# Changing a nanobody against CheC

The target was CheC, inhibitor of MCP methylation: MTLMVDIRKLSFINEMAKVGTNGVADNMTKLTGQDAQMEVMKTNFIDVDDLDSQLEPGKRVGVRVRLLNPPHGHILILFPEESAKKITAIMLNDVVDDMSDVSGKMARSAVEEMGNMMASGFIDGWADVMGRMIDTAAPQLVYAPGEEIVTRTAGLGNDDLALFFDSDLTVPSYQIEAEIYAFPDLEEFVELVNGIDVQPA

The starting nanobody, numbered sequentially like the target, was: QVQLQESGGGLVQAGGSLRLSCAASAALSDLAIVGWYRQAPGKERAAAAAANILGNTKAADSVKGRFTISRDNAKNTVYLQMNSLKPEDTAVYYCAALTVEFDFNGYWGQGTQVTVSS

This is the structural model for those sequences.
């Protein structure tokens, strides 16, 4: 099977990236109460073995969300440890006063919920353009070197080539950083794009 | 692993003041949240005051205006200034901290007794 994208459908791919980007940034802004900055996500077609060329070294706290409807795939949100500490503080600000205990489970849940809400913003953007809901599995928290998380997630697709969207997000007032990836199934995404009527809305 | 050591507890008369200290074995910048909790006889442990890495502080309603949490990053020490003490403030006071590094863990000190007499 030949995986080809008609060049006339590039505007649809750009719209998908744009609405996904806006969804992530809007939800991050709502959750932190501070402006989030994120460039429109880049579209990548690369050999899975070459993914590590852009990755900064170090451990990341990752939130991975699996898509349960076509296009299947994963959304991945990666936080440096310093950002994860700040997210924990933000998400738990109103809850700490009511607790009789302080536990690591609460910190994990705070970061997991932040990442899940960011992924939901991306997914809602795509769902709006596609005209249907996209269901997700429960988020998965991962803590490992960022290269390992990204390459493992890309490898779930069973192909030598990876299709993914990525960008960096910042919240400058808090000096929070995040790396955002979307890994839709390559064949399903190409079929989605090729099946779209490119008439003006 | 973070170790927390409280000091400064004791016996004080109502209306008096105490300052509790909590020495941390890690830099305070490694702690997402740090705070003071207290457990009065026969009651559950409850938050008294907390500070987070973003600089926000909170105090429980029962101690607001009387208790102030502060940090000394150079000494890796967190303080609880307790003013206008009442007999109801009698409790064991614990320092607690929450990290994200490695394993998202919570740590507690051994506690220091504060007794406020009439």
């Amino acid at each position: 099977m030949t995986l080809m994208v008609d060049i006339r459908k590039l505007s649809f791919i750009n719209e998908m990236a744009k609405v996904g980007t806006n969804g992530v940034a809007d939800n991050m802004t709502k959750l932190t109460g501070q402006d989030a900055q994120m460039e429109v996500m880049k579209t990548n077609f690369i050999d899975v073995d070459d993914l590590d060329s852009q990755l900064e070294p170090g451990k990341r706290v990752g939130v991975r969300v699996r898509l349960l409807n076509p296009p299947h795939g994963h959304i991945l949100i990666l936080f440096p440890e310093e950002s994860a500490k700040k997210i924990t503080a933000i998400m738990l600000n109103d809850v700490v006063d009511d607790m009789s205990d302080v536990s690591g489970k609460m910190a994990r849940s705070a970061v997991e919920e932040m990442g899940n809400m960011m992924a939901s913003g991306f997914i809602d953007g795509w769902a709006d353009v596609m005209g249907r809901m996209i269901d997700t599995a429960a988020p998965q928290l991962v803590y490992a070197p960022g290269e390992e998380i990204v390459t493992r997630t890309a490898g779930l697709g069973n192909d030598d080539l990876a299709l993914f969207f990525d960008s960096d997000l910042t919240v400058p007032s808090y000096q929070i950083e995040a790396e955002i990836y979307a890994f839709p199934d390559l064949e399903e995404f190409v079929e989605l794009v090729n099946g779209i009527d490119v008439q003006p809305a | 692993q973070v170790q927390l050591q409280e000091s400064g507890g004791g016996l004080v008369q109502a209306g008096g003041s105490l300052r509790l200290s909590c020495a941390a074995s890690a830099a305070l910048s490694d702690l997402a949240i740090v705070g003071w909790y207290r457990q009065a006889p026969g009651k559950e442990r409850a938050a008294a005051a907390a500070a987070n890495i973003l600089g926000n502080t909170k105090a429980a309603d029962s101690v607001k205006g009387r208790f102030t949490i502060s940090r000394d990053n150079a000494k890796n020490t967190v303080y609880l200034q307790m003013n206008s003490l009442k007999p109801e403030d009698t409790a064991v006071y614990y320092c607690a901290a929450l990290t994200v590094e490695f394993d998202f863990n919570g740590y507690w000190g051994q506690g220091t007794q504060v007794t406020v007499s009439s």

All structures and binding outcomes here came from computational predictions, not measurements.

## F104Y+G106A

Predicted affinity fell with F104Y+G106A. In the starting design, the first baseline, the binder's F104 lay against target V61, G104, A107, R108 and L141. The variant could not be placed reliably; the added hydroxyl or methyl may have crowded this area.

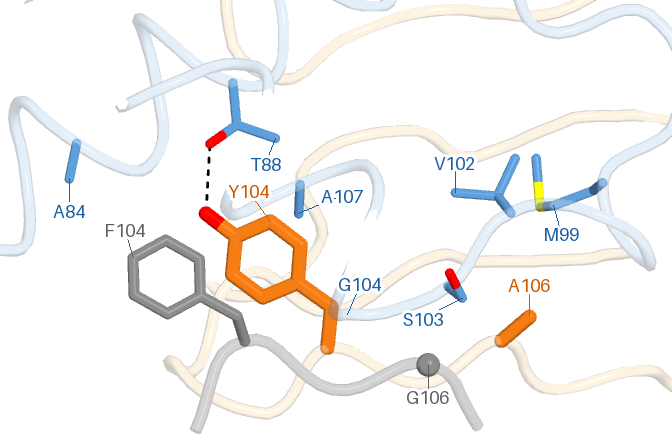
F104Y+G106A near target V102, S103, G104 and A107, with old side chains gray, new ones orange and target residues blue. These views use one predicted model apiece and draw its polar contacts as dashes; the text follows the consensus of the predictions, so the two can differ.

## L54F+E101L

L54F+E101L left predicted binding essentially unchanged. Phenylalanine kept leucine's contacts with target K86, A89, I90 and Y174. Replacing the binder's E101 removed a negative charge beside target E81, but also most of that contact. The baseline stayed.

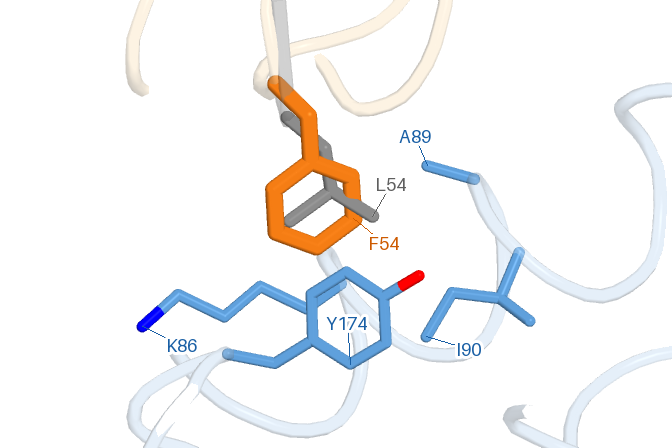
L54F with target K86, A89, I90 and Y174.

## L54M+F102W

L54M+F102W was computed to be strongly unfavorable. Flexible methionine replaced the binder's well-packed L54, and bulky tryptophan replaced F102, which had only grazed target Y143. No dependable binding mode emerged to show which mattered.

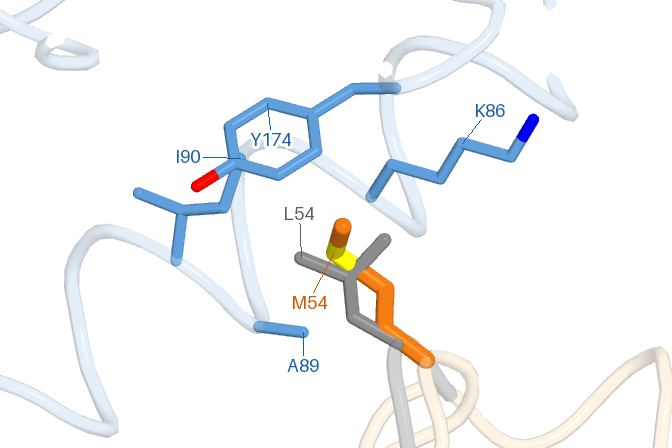
L54M beside target K86, A89, I90 and Y174.

## L98Y+V100Q

Computed binding went down sharply with L98Y+V100Q. The binder's L98 had rested on target V102, S103 and A107, and its V100 on target A84 and K85. The variant's placement was uncertain, but larger, more polar side chains may have fitted these surfaces poorly.

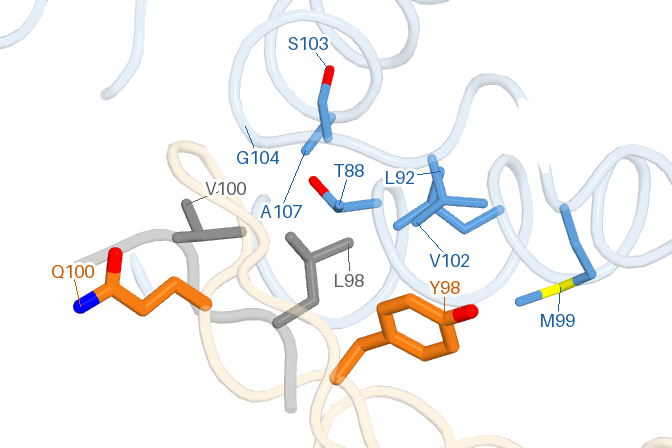
L98Y+V100Q near target T88, V102, S103 and A107.

## I53P+E101D

I53P+E101D greatly reduced predicted binding, leaving no credible complex. The binder's I53 had contacted target K85 and K86, and proline may have distorted its loop. Aspartate shortened binder position 101 while retaining the charge that had lain near target E81.

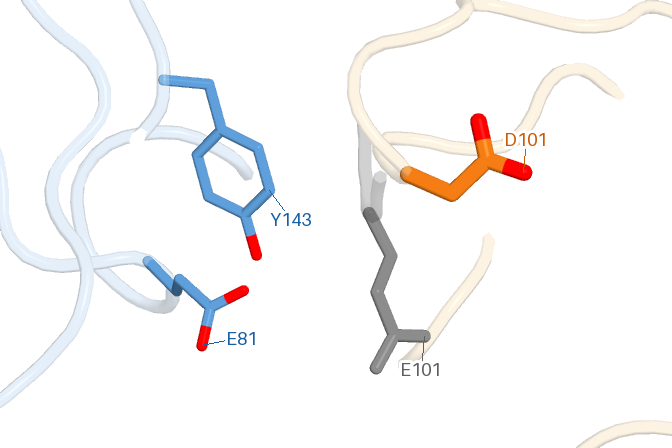
E101D with target E81 and Y143.

## L54F+F102Y

Predicted affinity rose with L54F+F102Y, which became the baseline. The binder's F54 kept the same neighbors, and its Y102 brushed target E81 and Y143. Binder D103 gained a salt bridge to target R108, and binder K58 reached target V96, although hydrogen bonds from binder F104 and W108 disappeared. Since L54F had appeared in a neutral pair, tyrosine may have contributed, but it was never tested alone.

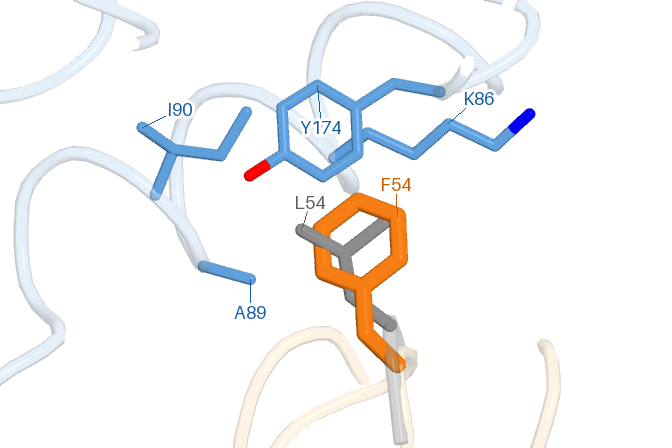
L54F against target K86, A89, I90 and Y174.

## E101L+N105S

E101L+N105S was computed to be unfavorable. The binder's L101 made closer contact with target E81, and S105, like the asparagine before it, only skimmed target G104. The salt bridge from binder D103 to target R108 disappeared, possibly outweighing the added packing.

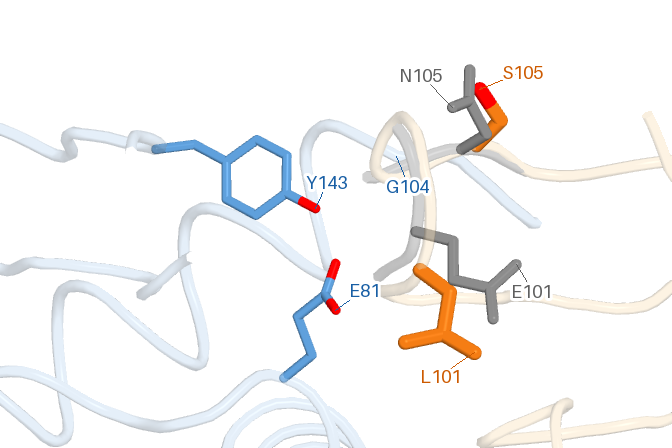
E101L+N105S with target E81, G104 and Y143.

## S29T+F54Q

With S29T+F54Q, predicted affinity fell steeply and the binder's placement became unreliable. Its S29 had made a backbone hydrogen bond to target K85. Threonine added a branch there, while polar glutamine may have been a poor replacement for the ring against target A89, I90 and Y174.

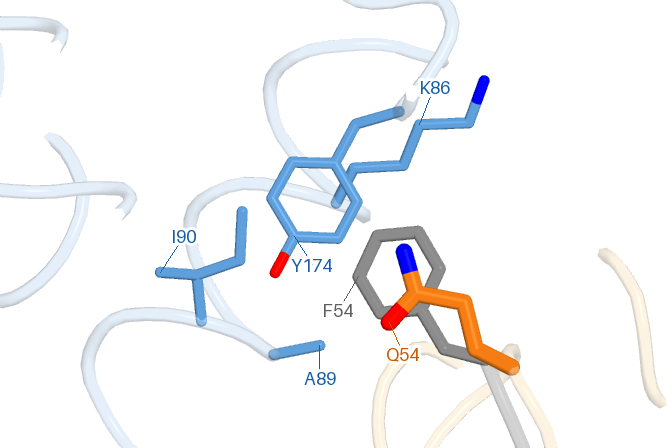
F54Q laid onto the earlier design's pose, with target K86, A89, I90 and Y174.

## N52R+D103E

Computed binding went far down with N52R+D103E, and no trustworthy pose remained. Arginine may have been too large where the binder's N52 met target A89. Glutamate preserved the charge that had paired binder D103 with target R108, but lengthened its reach.

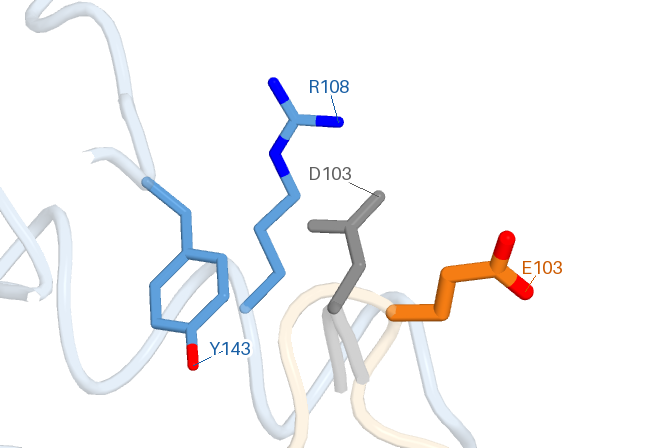
D103E with target R108 and Y143.

## D30N+A50F

Predicted binding was about the same with D30N+A50F. Binder position 30 lost its salt bridge to target K85, while F50 pressed against target V96 and binder Y37 gained hydrogen bonds to the backbone of target M99 and D101. These effects may have canceled, and neither change was kept.

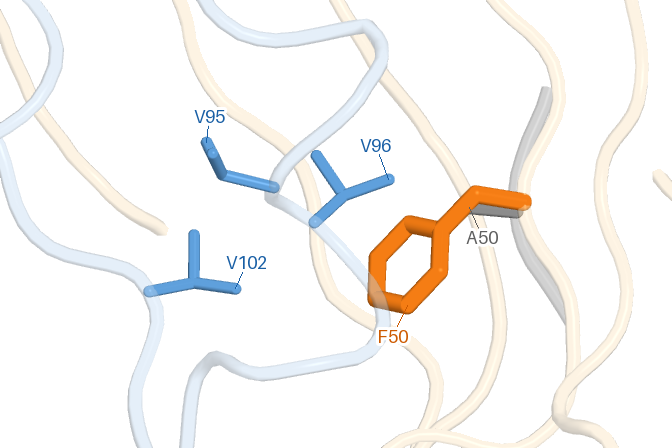
A50F with target V95, V96 and V102.

## F104S+G106R

F104S+G106R lowered predicted affinity drastically, and the complex could not be modelled with confidence. Serine removed the binder ring that had covered a largely nonpolar target patch including V61, A107, V111 and L141. Arginine added bulk and charge where the binder's glycine had skirted target residues 102–104.

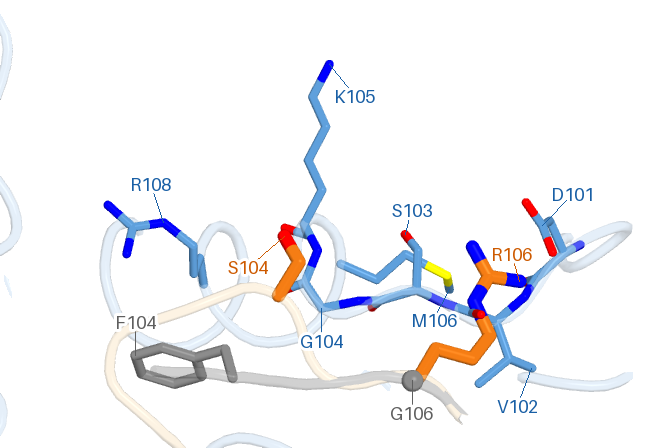
F104S+G106R laid onto the earlier design's pose, near target V102, S103, G104 and R108.

## L31F+D103N

L31F+D103N improved predicted binding and became the baseline. The binder's F31 lightly touched target K85, whereas leucine had made no consistent contact. Its N103 held target R108 by a hydrogen bond instead of a salt bridge. Target K85 switched its salt bridge from binder D30 to binder E101 and regained contact with binder I53. This rearrangement may have helped, despite bringing E101 near the acidic target E82.

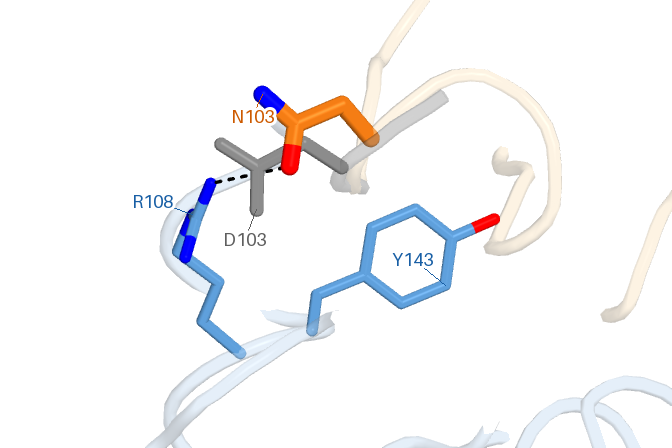
D103N with target R108 and Y143.

## I33V+F104N

I33V+F104N was computed to be highly unfavorable. The shorter V33 lost its hold on target A89 and L92, and N104 only grazed target G104 and R108. Binder Y102 took over some of the ring's contacts, but binder E101 lost its bridge to target K85. Lost hydrophobic packing was a plausible cause.

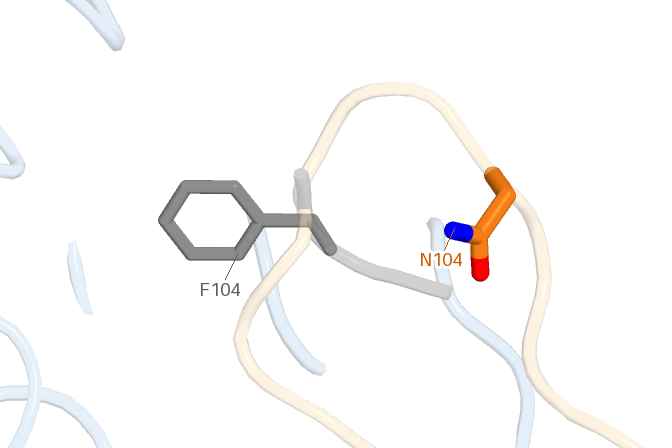
F104N with the old binder laid onto the new pose and no target residue close enough to draw.

## E101H+N103I

Predicted affinity fell heavily with E101H+N103I. The binder's H101 gave up the salt bridge to target K85, and I103, lacking a polar side chain, hydrogen-bonded to target R108 through the backbone. A new bridge from binder R45 to target D101 apparently did not compensate.

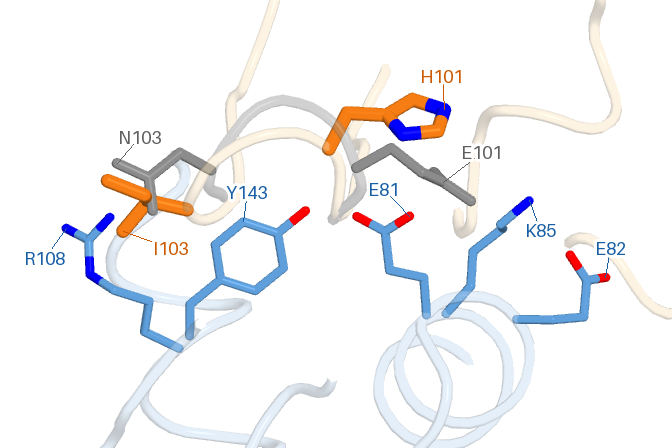
E101H+N103I with target E81, E82, K85 and R108.

## L98F+F104H

Computed binding went down markedly with L98F+F104H, and the binder shifted. Its F98 lost leucine's contacts with target V102 and A107, while H104 made no lasting contact. Target L92 and I90 also lost partners. Histidine's smaller, polar ring seemed a poor substitute for phenylalanine, though F98 may also have displaced the loop.

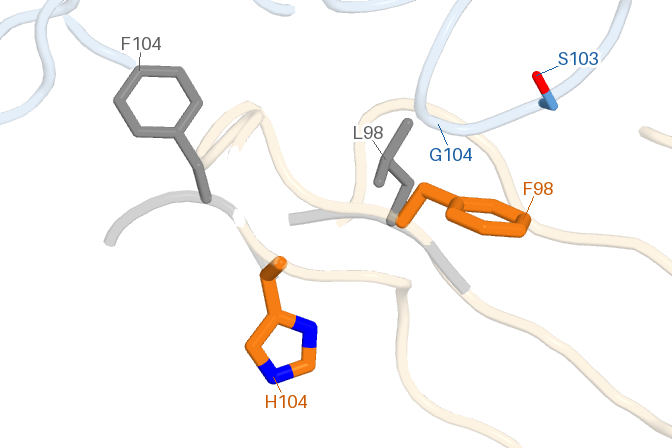
L98F+F104H with the old binder laid onto the new pose, beside target S103 and G104.

## F54L+N105S

Predicted affinity rose with F54L+N105S, the next baseline. The restored leucine met target K86, I90 and Y174 but no longer A89, and the binder's S105 remained marginal beside target G104. Binder I33 regained target V96, while binder F104 lost target V111. These small shifts did not clearly explain the gain.

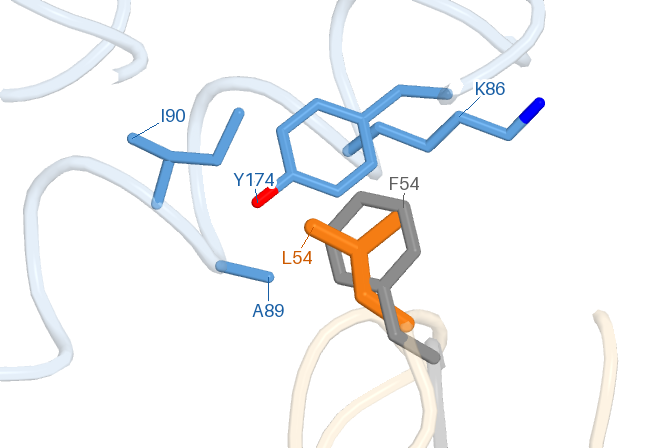
F54L with target K86, A89, I90 and Y174.

## A32W+E101S

A32W+E101S reduced predicted binding substantially. The binder's W32 extended beyond target K85 and T88 to A89, L92, D98 and A107, but the binder moved, and its I33 left target L92 and V96. Its S101 traded the bridge to target K85 for a hydrogen bond to target E81. Tryptophan's extra contacts may have come at the expense of the overall fit.

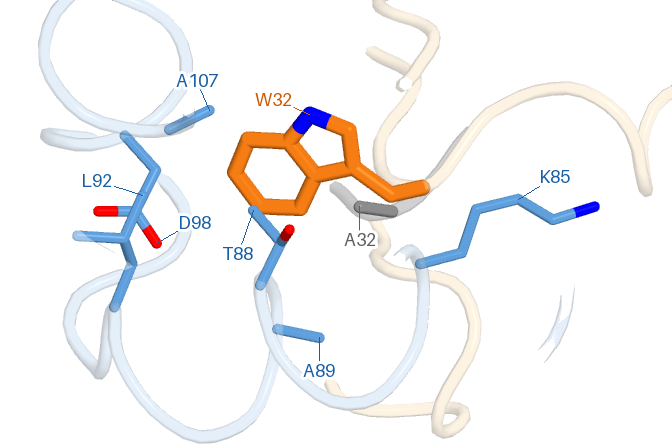
A32W with target K85, T88, A89, L92, D98 and A107.

## L98H+E101H

L98H+E101H was computed to be very unfavorable, with no reliable pose. Histidine brought polarity where the binder's L98 had met target V102 and A107, and removed the acid that had paired with target K85. Either could have contributed.

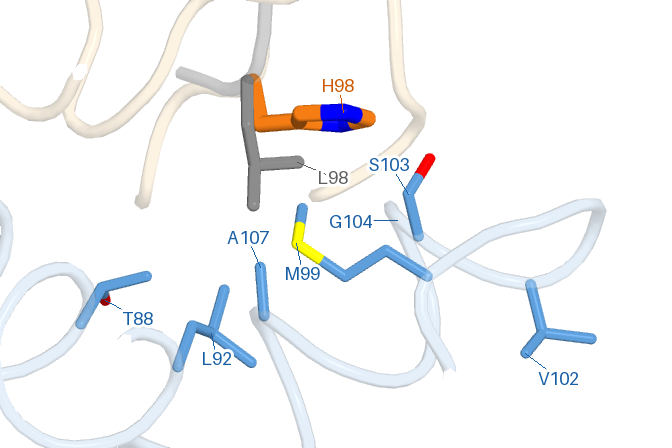
L98H near target L92, V102, S103 and A107.

## What the predictions favored

The best design carried L31F+F102Y+D103N+N105S, with position 54 back at leucine. Its predicted binding was far better than the start's, and its interface was modelled confidently.

Its sequence was: QVQLQESGGGLVQAGGSLRLSCAASAALSDFAIVGWYRQAPGKERAAAAAANILGNTKAADSVKGRFTISRDNAKNTVYLQMNSLKPEDTAVYYCAALTVEYNFSGYWGQGTQVTVSS

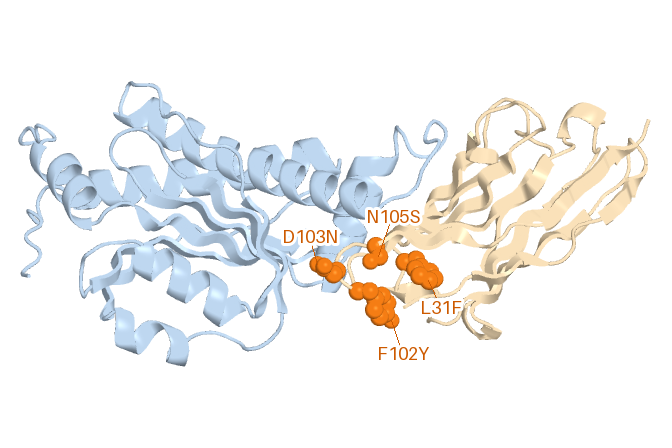
The final complex, with the target pale blue, the binder pale orange and side chains that differ from the start as orange spheres.

Because changes came in pairs, individual preferences remained inferences. The predictions favored a conserved hydrophobic core on the binder: F104 against target V61, A107 and L141, L98 against target V102 and A107, and I33 against target L92 and V96. Compact A32 and V100 suited the surface around target K85, and either leucine or phenylalanine at binder position 54 suited target I90 and Y174.

Around that core, the favored design paired binder E101 with target K85 and binder K58 with target D94, and its framework Y37 and W108 met target V102. Binder position 103 accepted neutral asparagine, so a salt bridge to target R108 appeared dispensable. The retained changes all lay at positions with little direct contact in the final model.

The predictions argued against polar replacements for binder F104, rings at 98, bulk at 32 or 106, and losing E101 once it bridged to target K85. Extra contacts were not enough when the established packing was disturbed.